Researcher: The target is the crossover junction endodeoxyribonuclease RuvC, with this sequence: MGILKAASSKKNLRPCVIGIDPGLANTGYGIISFSNNRFECIEYGSISTEPHLLQGERLLKIFDKVSELIEKYRPKEAGIETLYFAKNATSAMSVSEARGVVLLALAQGGVRVGEYAPNSIKKAVTGIAQAEKRQVQEAVKLILGLKEIPRPDHAADALAAAITKINLGDVGEVRAYV

The starting design is a 76-residue minibinder: VKLPPRFKVVLRAFANNYNGGNDISKEDLKSLLSIMIDANDHDDDDDAAALREFYDAAEDVEDDSLFDLLLAYLDQ

Backbone model:
């Protein structure tokens, strides 16, 4: 009830997609509206958690902030990158925990999630699966008509995942471990 | 020369910010095409040639014709 009246972004009650780049220390997010054949970047940023907090408190902060964004924008769909467990087990574990909390918040909010491999996101944003990270970020800026490459990097990556969900829809979704 | 569908998806997303005849930035379109060309890294000479043809055509047209050129490439 008060959400509809108190929403600082009333103009952004249009259909939108949320992108998430999970991480324990930093979780990137991006909100993109697509209506009337127009993209609009509504908001992006990062959820930071301090390393001195207990792990459960850090994860709770991520859950609460993602839930707040879902309540505020009511996205119908989300884009998120799949995990790739190639070399760094410690880093992969903390990212996996943050990712699990994000997925829980999205599921609780009834948000349909598309999961995409890193190369699928690069291809959806640049047309080239082997594009460099900076090239993907520059393409995000250009696609969304932004004046600057989004910062922090986690926010740019989250926006890339949101663009991928819009561009691919259900096509090219992958739910796989490598 | 036809653009591969994977590039059309990206270019259509770009064009959507300019739907309805807003002035499209030639600099921004050229920058996006340059990313595609540089990232393509000789993997497919025909695809690179198609992108370079579009880049050159975009360079040559007047700014008020640029959106029509983009739509023409998207409709191939």
């Amino acid at each position: 009830m008060g959400i509809l009246k108190a929403a600082s972004s009333k103009k952004n009650l249009r259909p939108c997609v949320i992108g998430i780049d999970p991480g324990l220390a930093n979780t990137g997010y991006g909100i993109i509206s697509f209506s009337n054949n127009r993209f609009e970047c509504i908001e992006y940023g990062s959820i930071s958690t301090e390393p001195h907090l207990l792990q459960g408190e850090r994860l709770l902060k991520i859950f609460d902030k993602v839930s707040e964004l879902i309540e505020k924008y009511r996205p119908k769909e989300a884009g998120i990158e799949t995990l790739y467990f190639a070399k760094n087990a410690t880093s992969a574990m903390s990212v996996s925990e943050a990712r699990g909390v994000v997925l829980l918040a999205l599921a609780q909010g009834g948000v349909r999630v598309g999961e995409y491999a890193p190369n699928s996101i690069k291809k959806a944003v640049t047309g080239i699966a082997q594009a460099e990270k900076r090239q993907v970020q520059e393409a995000v800026k250009l696609i969304l008509g932004l004046k600057e490459i989004p910062r922090p990097d986690h926010a740019a990556d989250a926006l890339a995942a949101a663009i991928t969900k819009i561009n691919l829809g259900d096509v090219g979704e992958v739910r796989a471990y490598v | 020369v036809k653009l591969p569908p994977r590039f059309k998806v990206v270019l259509r997303a770009f064009a959507n910010n300019y739907n309805g005849g807003n002035d499209i930035s030639k600099e921004d379109l050229k920058s996006l095409l340059s990313i595609m060309i540089d990232a393509n890294d000789h993997d497919d000479d025909d695809d690179a040639a198609a992108l370079r043809e579009f880049y050159d055509a975009a360079e040559d047209v007047e700014d008020d014709s640029l959106f029509d050129l983009l739509l023409a490439y998207l409709d191939q």

Where does it sit?

Modeller: Its first two helices lie against a mostly helical patch of the target, including Val125, Thr126, Leu142, Ile143 and Asn167, bordered by loops carrying Phe39, Gly127 and Ile128. All structures and binding outcomes here come from computation, not measurement.

Researcher: What comes of Asn16 to Gln, in the binder's first helix?

Modeller: Predicted affinity is essentially unchanged. Asn16 rests against the target's Phe34 and Phe39, while the longer Gln keeps only Phe39. Either amide seems acceptable, and the starting design remains the running best.

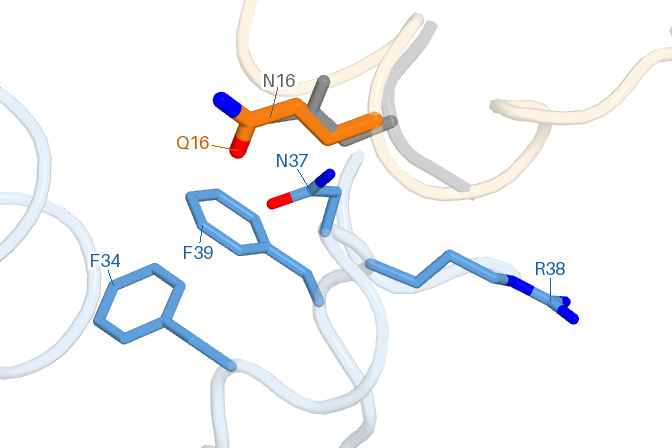
Asn16 to Gln near target Phe34 and Phe39, with the old side chain gray, the new one orange and target residues blue. Dashes in these pictures mark polar contacts in a single prediction; the description keeps to bonds found in a majority of the models.

Researcher: And Asn16 to Gln together with Asp43 to Arg, in a binder loop?

Modeller: The pair is expected to enhance affinity, and both edits carry forward. Gln16 only brushes the target, but Arg43 lies against target Gln130, which Asp scarcely reached. Since Gln16 alone was neutral, the gain probably comes from arginine's longer reach or its opposite charge.

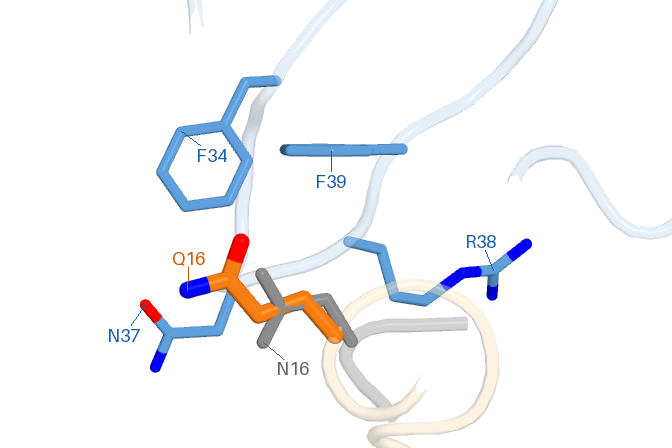
Asn16 to Gln beside target Phe34, Asn37, Arg38 and Phe39.

Researcher: What about Arg6 to Gln with Ala13 to Asn, both in the first helix?

Modeller: These are predicted to boost binding, giving a new running best. Gln6 stays against target Gly127 but gives up arginine's hydrogen bond to that backbone and its contact with Lys123. Asn13 keeps alanine's contact with target Phe39, and its amide adds a hydrogen bond to Asn167. That bond could help, as could removing a positive charge beside a lysine, but neither edit is tested alone.

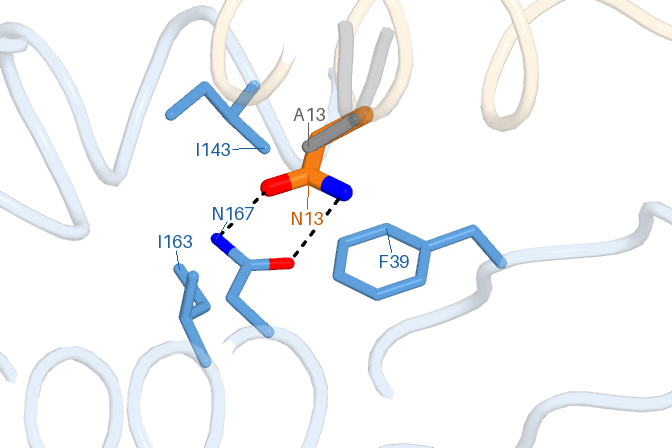
Ala13 to Asn among target Phe39, Ile143, Ile163 and Asn167.

Researcher: How do Val10 to Lys and Arg43 to Met fare?

Modeller: The calculation strongly disfavors them, and they are dropped. No reliable bound arrangement emerges. Val10 normally nestles among target Val125, Thr126 and Ile143, a largely nonpolar spot where a charge would plausibly be costly. Arg43, the partner of target Gln130, changes too, so the blame cannot be assigned.

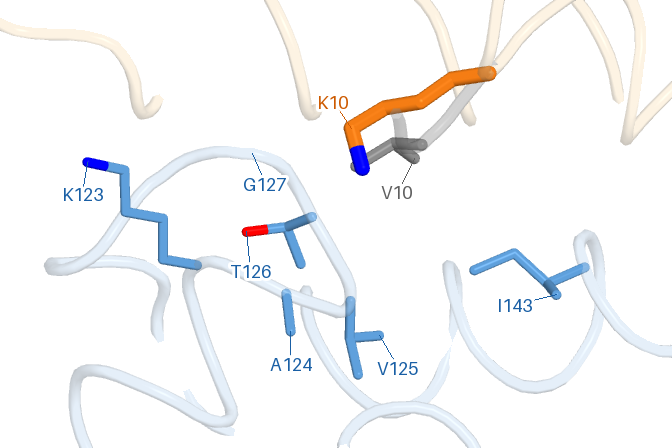
Val10 to Lys near target Val125, Thr126 and Ile143.

Researcher: What does Asn17 to Ser do, in the first helix?

Modeller: It is predicted to be tolerated, without displacing the running best. Asn17 hydrogen-bonds to the backbone of target Leu144, whereas Ser bonds to that of Ile143, and both lean on Leu144. Binder Gln16 also gains a backbone bond with target Phe39. Either small polar residue can apparently serve this stretch of backbone.

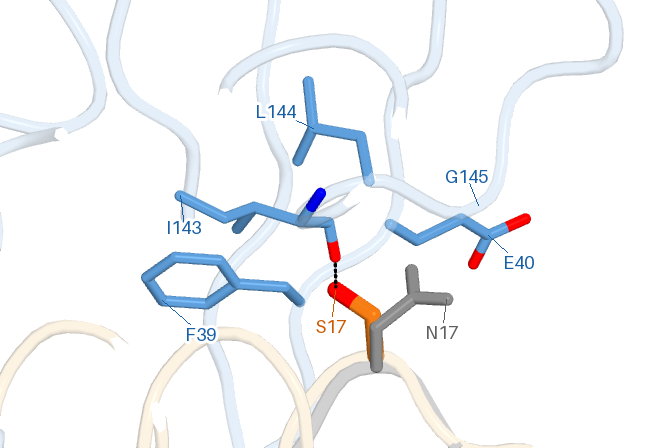
Asn17 to Ser beside target Phe39, Ile143 and Leu144.

Researcher: And Asp28 to Phe, in the second helix?

Modeller: That is expected to reduce affinity sharply, so Asp stays. Asp28 sits against target Leu142, and with Phe the model finds no convincing placement for the binder. An aromatic ring might seem a good partner for leucine, but it may be too bulky here.

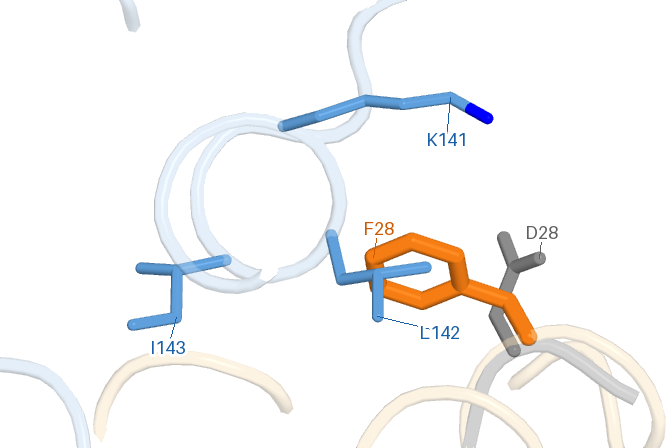
Asp28 to Phe, laid onto the earlier design's pose, near target Lys141, Leu142 and Ile143.

Researcher: What happens with Tyr18 to Arg, in the first helix?

Modeller: The calculation favors it, and it joins the running best. Tyr only grazes target Leu142 and Gly145, while Arg hydrogen-bonds to the backbone of Leu142 and Ile143. Carbonyls near the end of a helix often lack partners, which likely suits arginine's positive, hydrogen-donating tip. A backbone bond also forms between binder Gln16 and target Phe39.

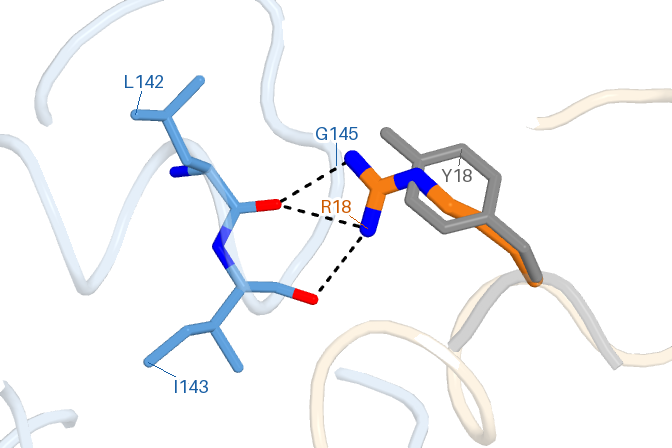
Tyr18 to Arg beside target Leu142, Ile143 and Gly145.

Researcher: What if we change Asn13 to Gln?

Modeller: This is predicted to diminish binding, so Asn is kept. Gln still touches target Phe39 and bonds to Asn167, but its neighbours shift. Binder Gln16 loses its backbone bond to Phe39, and binder Asn17 trades its bond to target Leu144 for one to Ile143. The extra methylene may nudge the helix out of place.

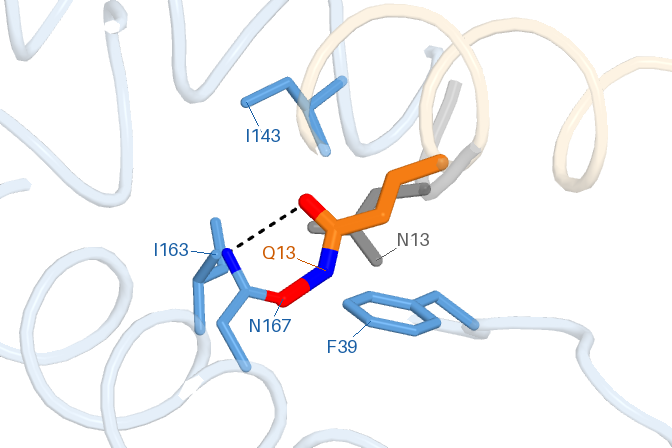
Asn13 to Gln among target Phe39, Ile143 and Asn167.

Researcher: And Asn40 to Gln, in the second helix?

Modeller: It is predicted to be very damaging and is not kept. Gln settles against target Ile128, which Asn hardly meets. However, binder Gln16 loses its backbone bond, and binder Asn17 no longer presses on target Ile143 and Leu144. The local gain seems to cost a better fit elsewhere.

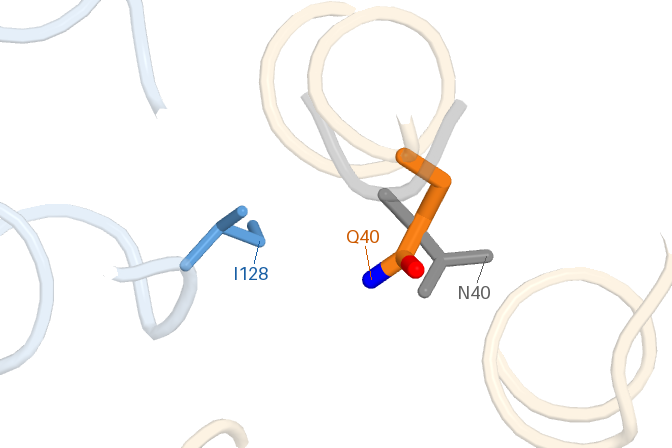
Asn40 to Gln next to target Ile128.

Researcher: What about binder Phe14 to Tyr with binder Ala39 to Val?

Modeller: Expected affinity falls steeply, and neither is retained. Phe14 lies against target Leu142, whereas Tyr makes only glancing contact with Leu142 and Ile143. Val touches target Ile128 and Ala131, just as Ala does. The added hydroxyl may suit a nonpolar surface poorly, or the branched valine may crowd its site; this trial cannot separate them.

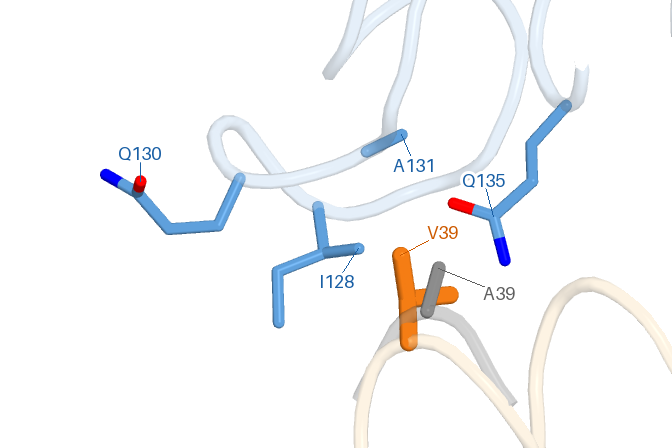
Binder Ala39 to Val near target Ile128 and Ala131.

Researcher: How does Phe7 to Ala fare, in the first helix?

Modeller: The calculation disfavors it, so Phe stays. The ring covers target Gly127 and Ile128, while Ala barely reaches Gly127. The second helix picks up some packing, but binder Gln16 and Arg18 each lose a hydrogen bond, and Arg43 leaves target Gln130. The ring probably helps hold the whole binder in position.

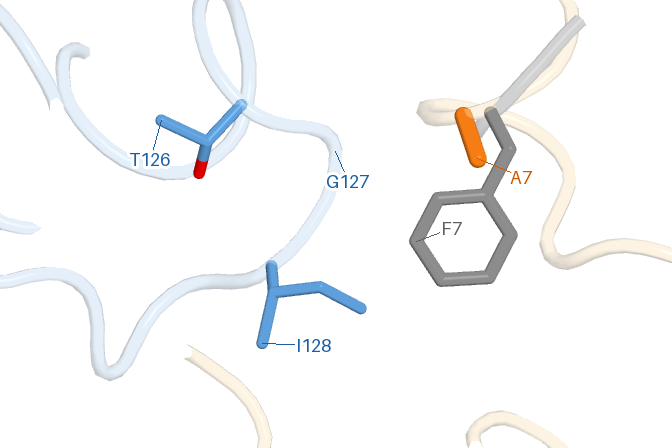
Phe7 to Ala beside target Thr126, Gly127 and Ile128.

Researcher: And Ser31 to Ala, in the second helix?

Modeller: Predicted binding holds about level, and the running best keeps Ser. Both residues touch target Leu142, which suggests the hydroxyl contributes little.

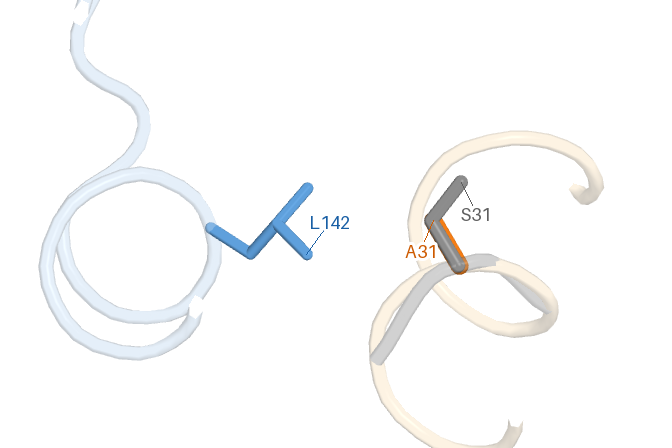
Ser31 to Ala next to target Leu142.

Researcher: What comes of Gln6 to Trp with Leu32 to Phe?

Modeller: They are predicted to diminish binding greatly and are discarded. In the running best, Gln6 meets target Lys123 and Gly127, and Leu32 fits against target Ala139 and Leu142. The variant has no trustworthy docked structure. Either larger ring could be overfilling its space.

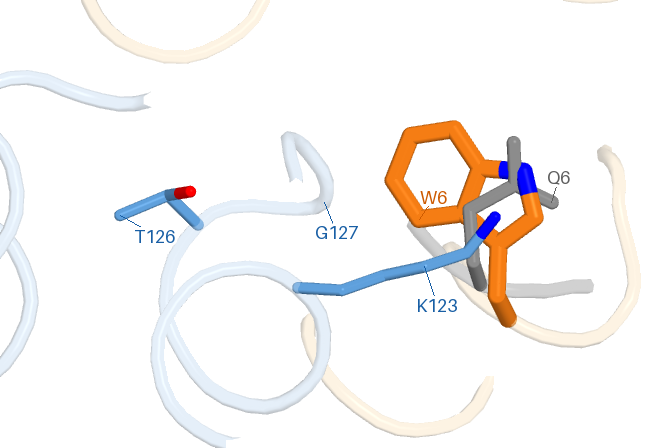
Gln6 to Trp near target Lys123, Thr126 and Gly127.

Researcher: And Val9 to Ala with Asn17 to Leu?

Modeller: This pair is heavily disfavored by the calculation and is set aside. The model cannot place the binder with confidence. Val9 normally touches target Asn167, and Asn17 now bonds to the backbone of target Phe39 and Leu144. Ala offers less surface, and a leucine side chain, unlike Asn or Ser, cannot hydrogen-bond. Either loss could matter.

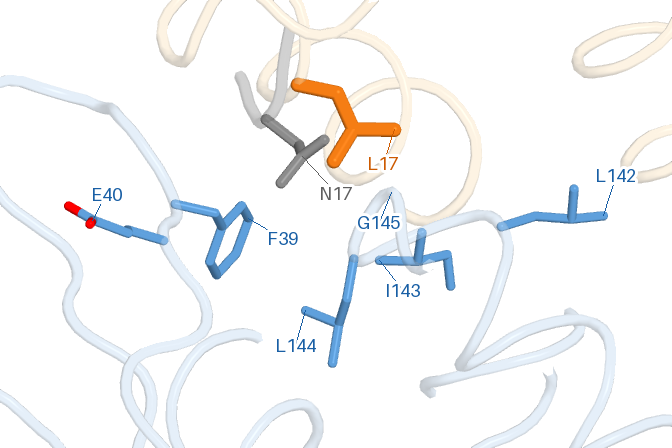
Asn17 to Leu among target Phe39, Ile143 and Leu144.

Researcher: What does Asp28 to Glu do?

Modeller: It is expected to reduce affinity, so Asp remains. Glu keeps the charge and the contact with target Leu142, but binder Gln16 loses its backbone bond to target Phe39. The local contacts do not explain this, though the results for Glu and Phe together suggest a preference for a short side chain.

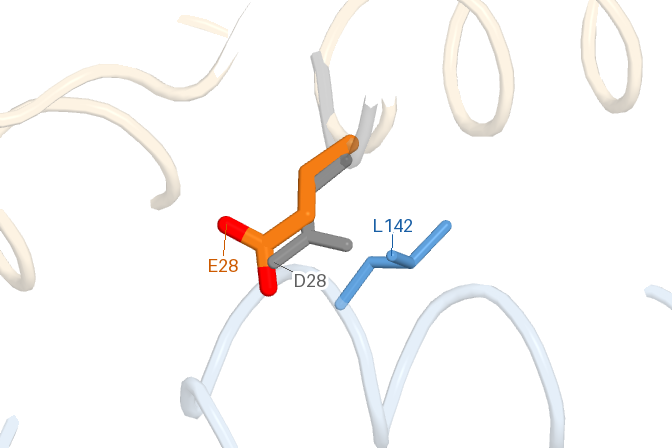
Asp28 to Glu beside target Leu142.

Researcher: And Asp28 to Glu combined with Arg43 to Met?

Modeller: Together they are predicted to be severely damaging, and neither is adopted. Glu28 still meets target Leu142, but Met43 has no lasting contact with the target, and binder His42 takes over at Gln130. Binder Gln16 and Arg18 each lose a hydrogen bond, and binder Ala39 parts from target Ala131. The drop exceeds that for Glu28 alone, suggesting that Arg43 matters.

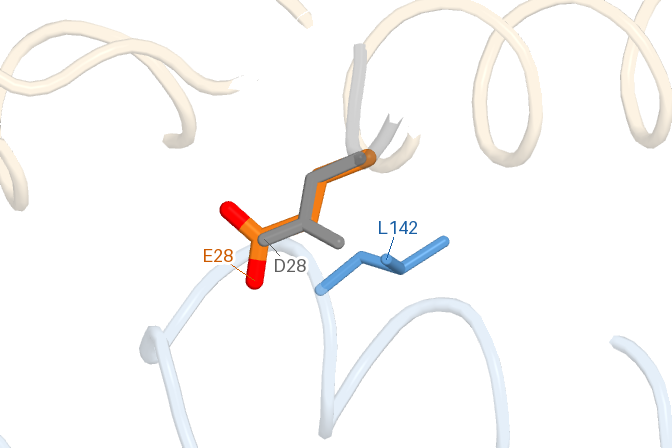
Asp28 to Glu, from the paired edit, next to target Leu142.

Researcher: Which design is best overall?

Modeller: The one carrying Arg6 to Gln, Ala13 to Asn, Asn16 to Gln, Tyr18 to Arg and Asp43 to Arg. It has a confidently modelled interface and is predicted to bind far better than the start: VKLPPQFKVVLRNFAQNRNGGNDISKEDLKSLLSIMIDANDHRDDDDAAALREFYDAAEDVEDDSLFDLLLAYLDQ

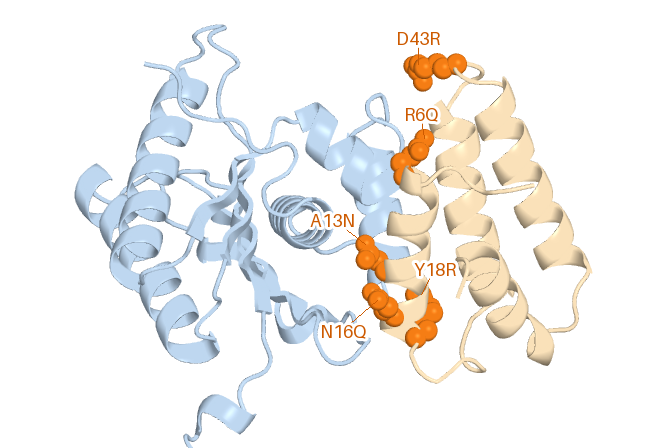
The whole final complex, with the target pale blue, the binder pale orange and side chains that differ from the start as orange spheres.

Researcher: So what does this target want from a binder?

Modeller: The predictions favor a close-fitting nonpolar core. Binder Phe7 covers target Gly127 and Ile128, binder Val10 sits among target Val125, Thr126 and Ile143, and binder Phe14 and Leu32 meet target Leu142. Of these, only Phe7 is tested alone.

Around that core, they favor polar side chains of the right length: Asn13 for target Asn167, Asn or Ser at 17 for the backbone around target Leu144, Arg18 for the backbone of target Leu142 and Ile143, and Arg43 for target Gln130. Binder position 16 accepts Asn or Gln, and 31 accepts Ser or Ala.

They argue against shrinking Phe7, enlarging Asp28, or lengthening Asn13 or Asn40, even by one methylene. Less certainly, since the evidence comes from paired edits, they discourage a charge at binder position 10, larger rings at 6, 14 or 32, Ala at 9, Val at 39, and nonpolar replacements at 17 or 43.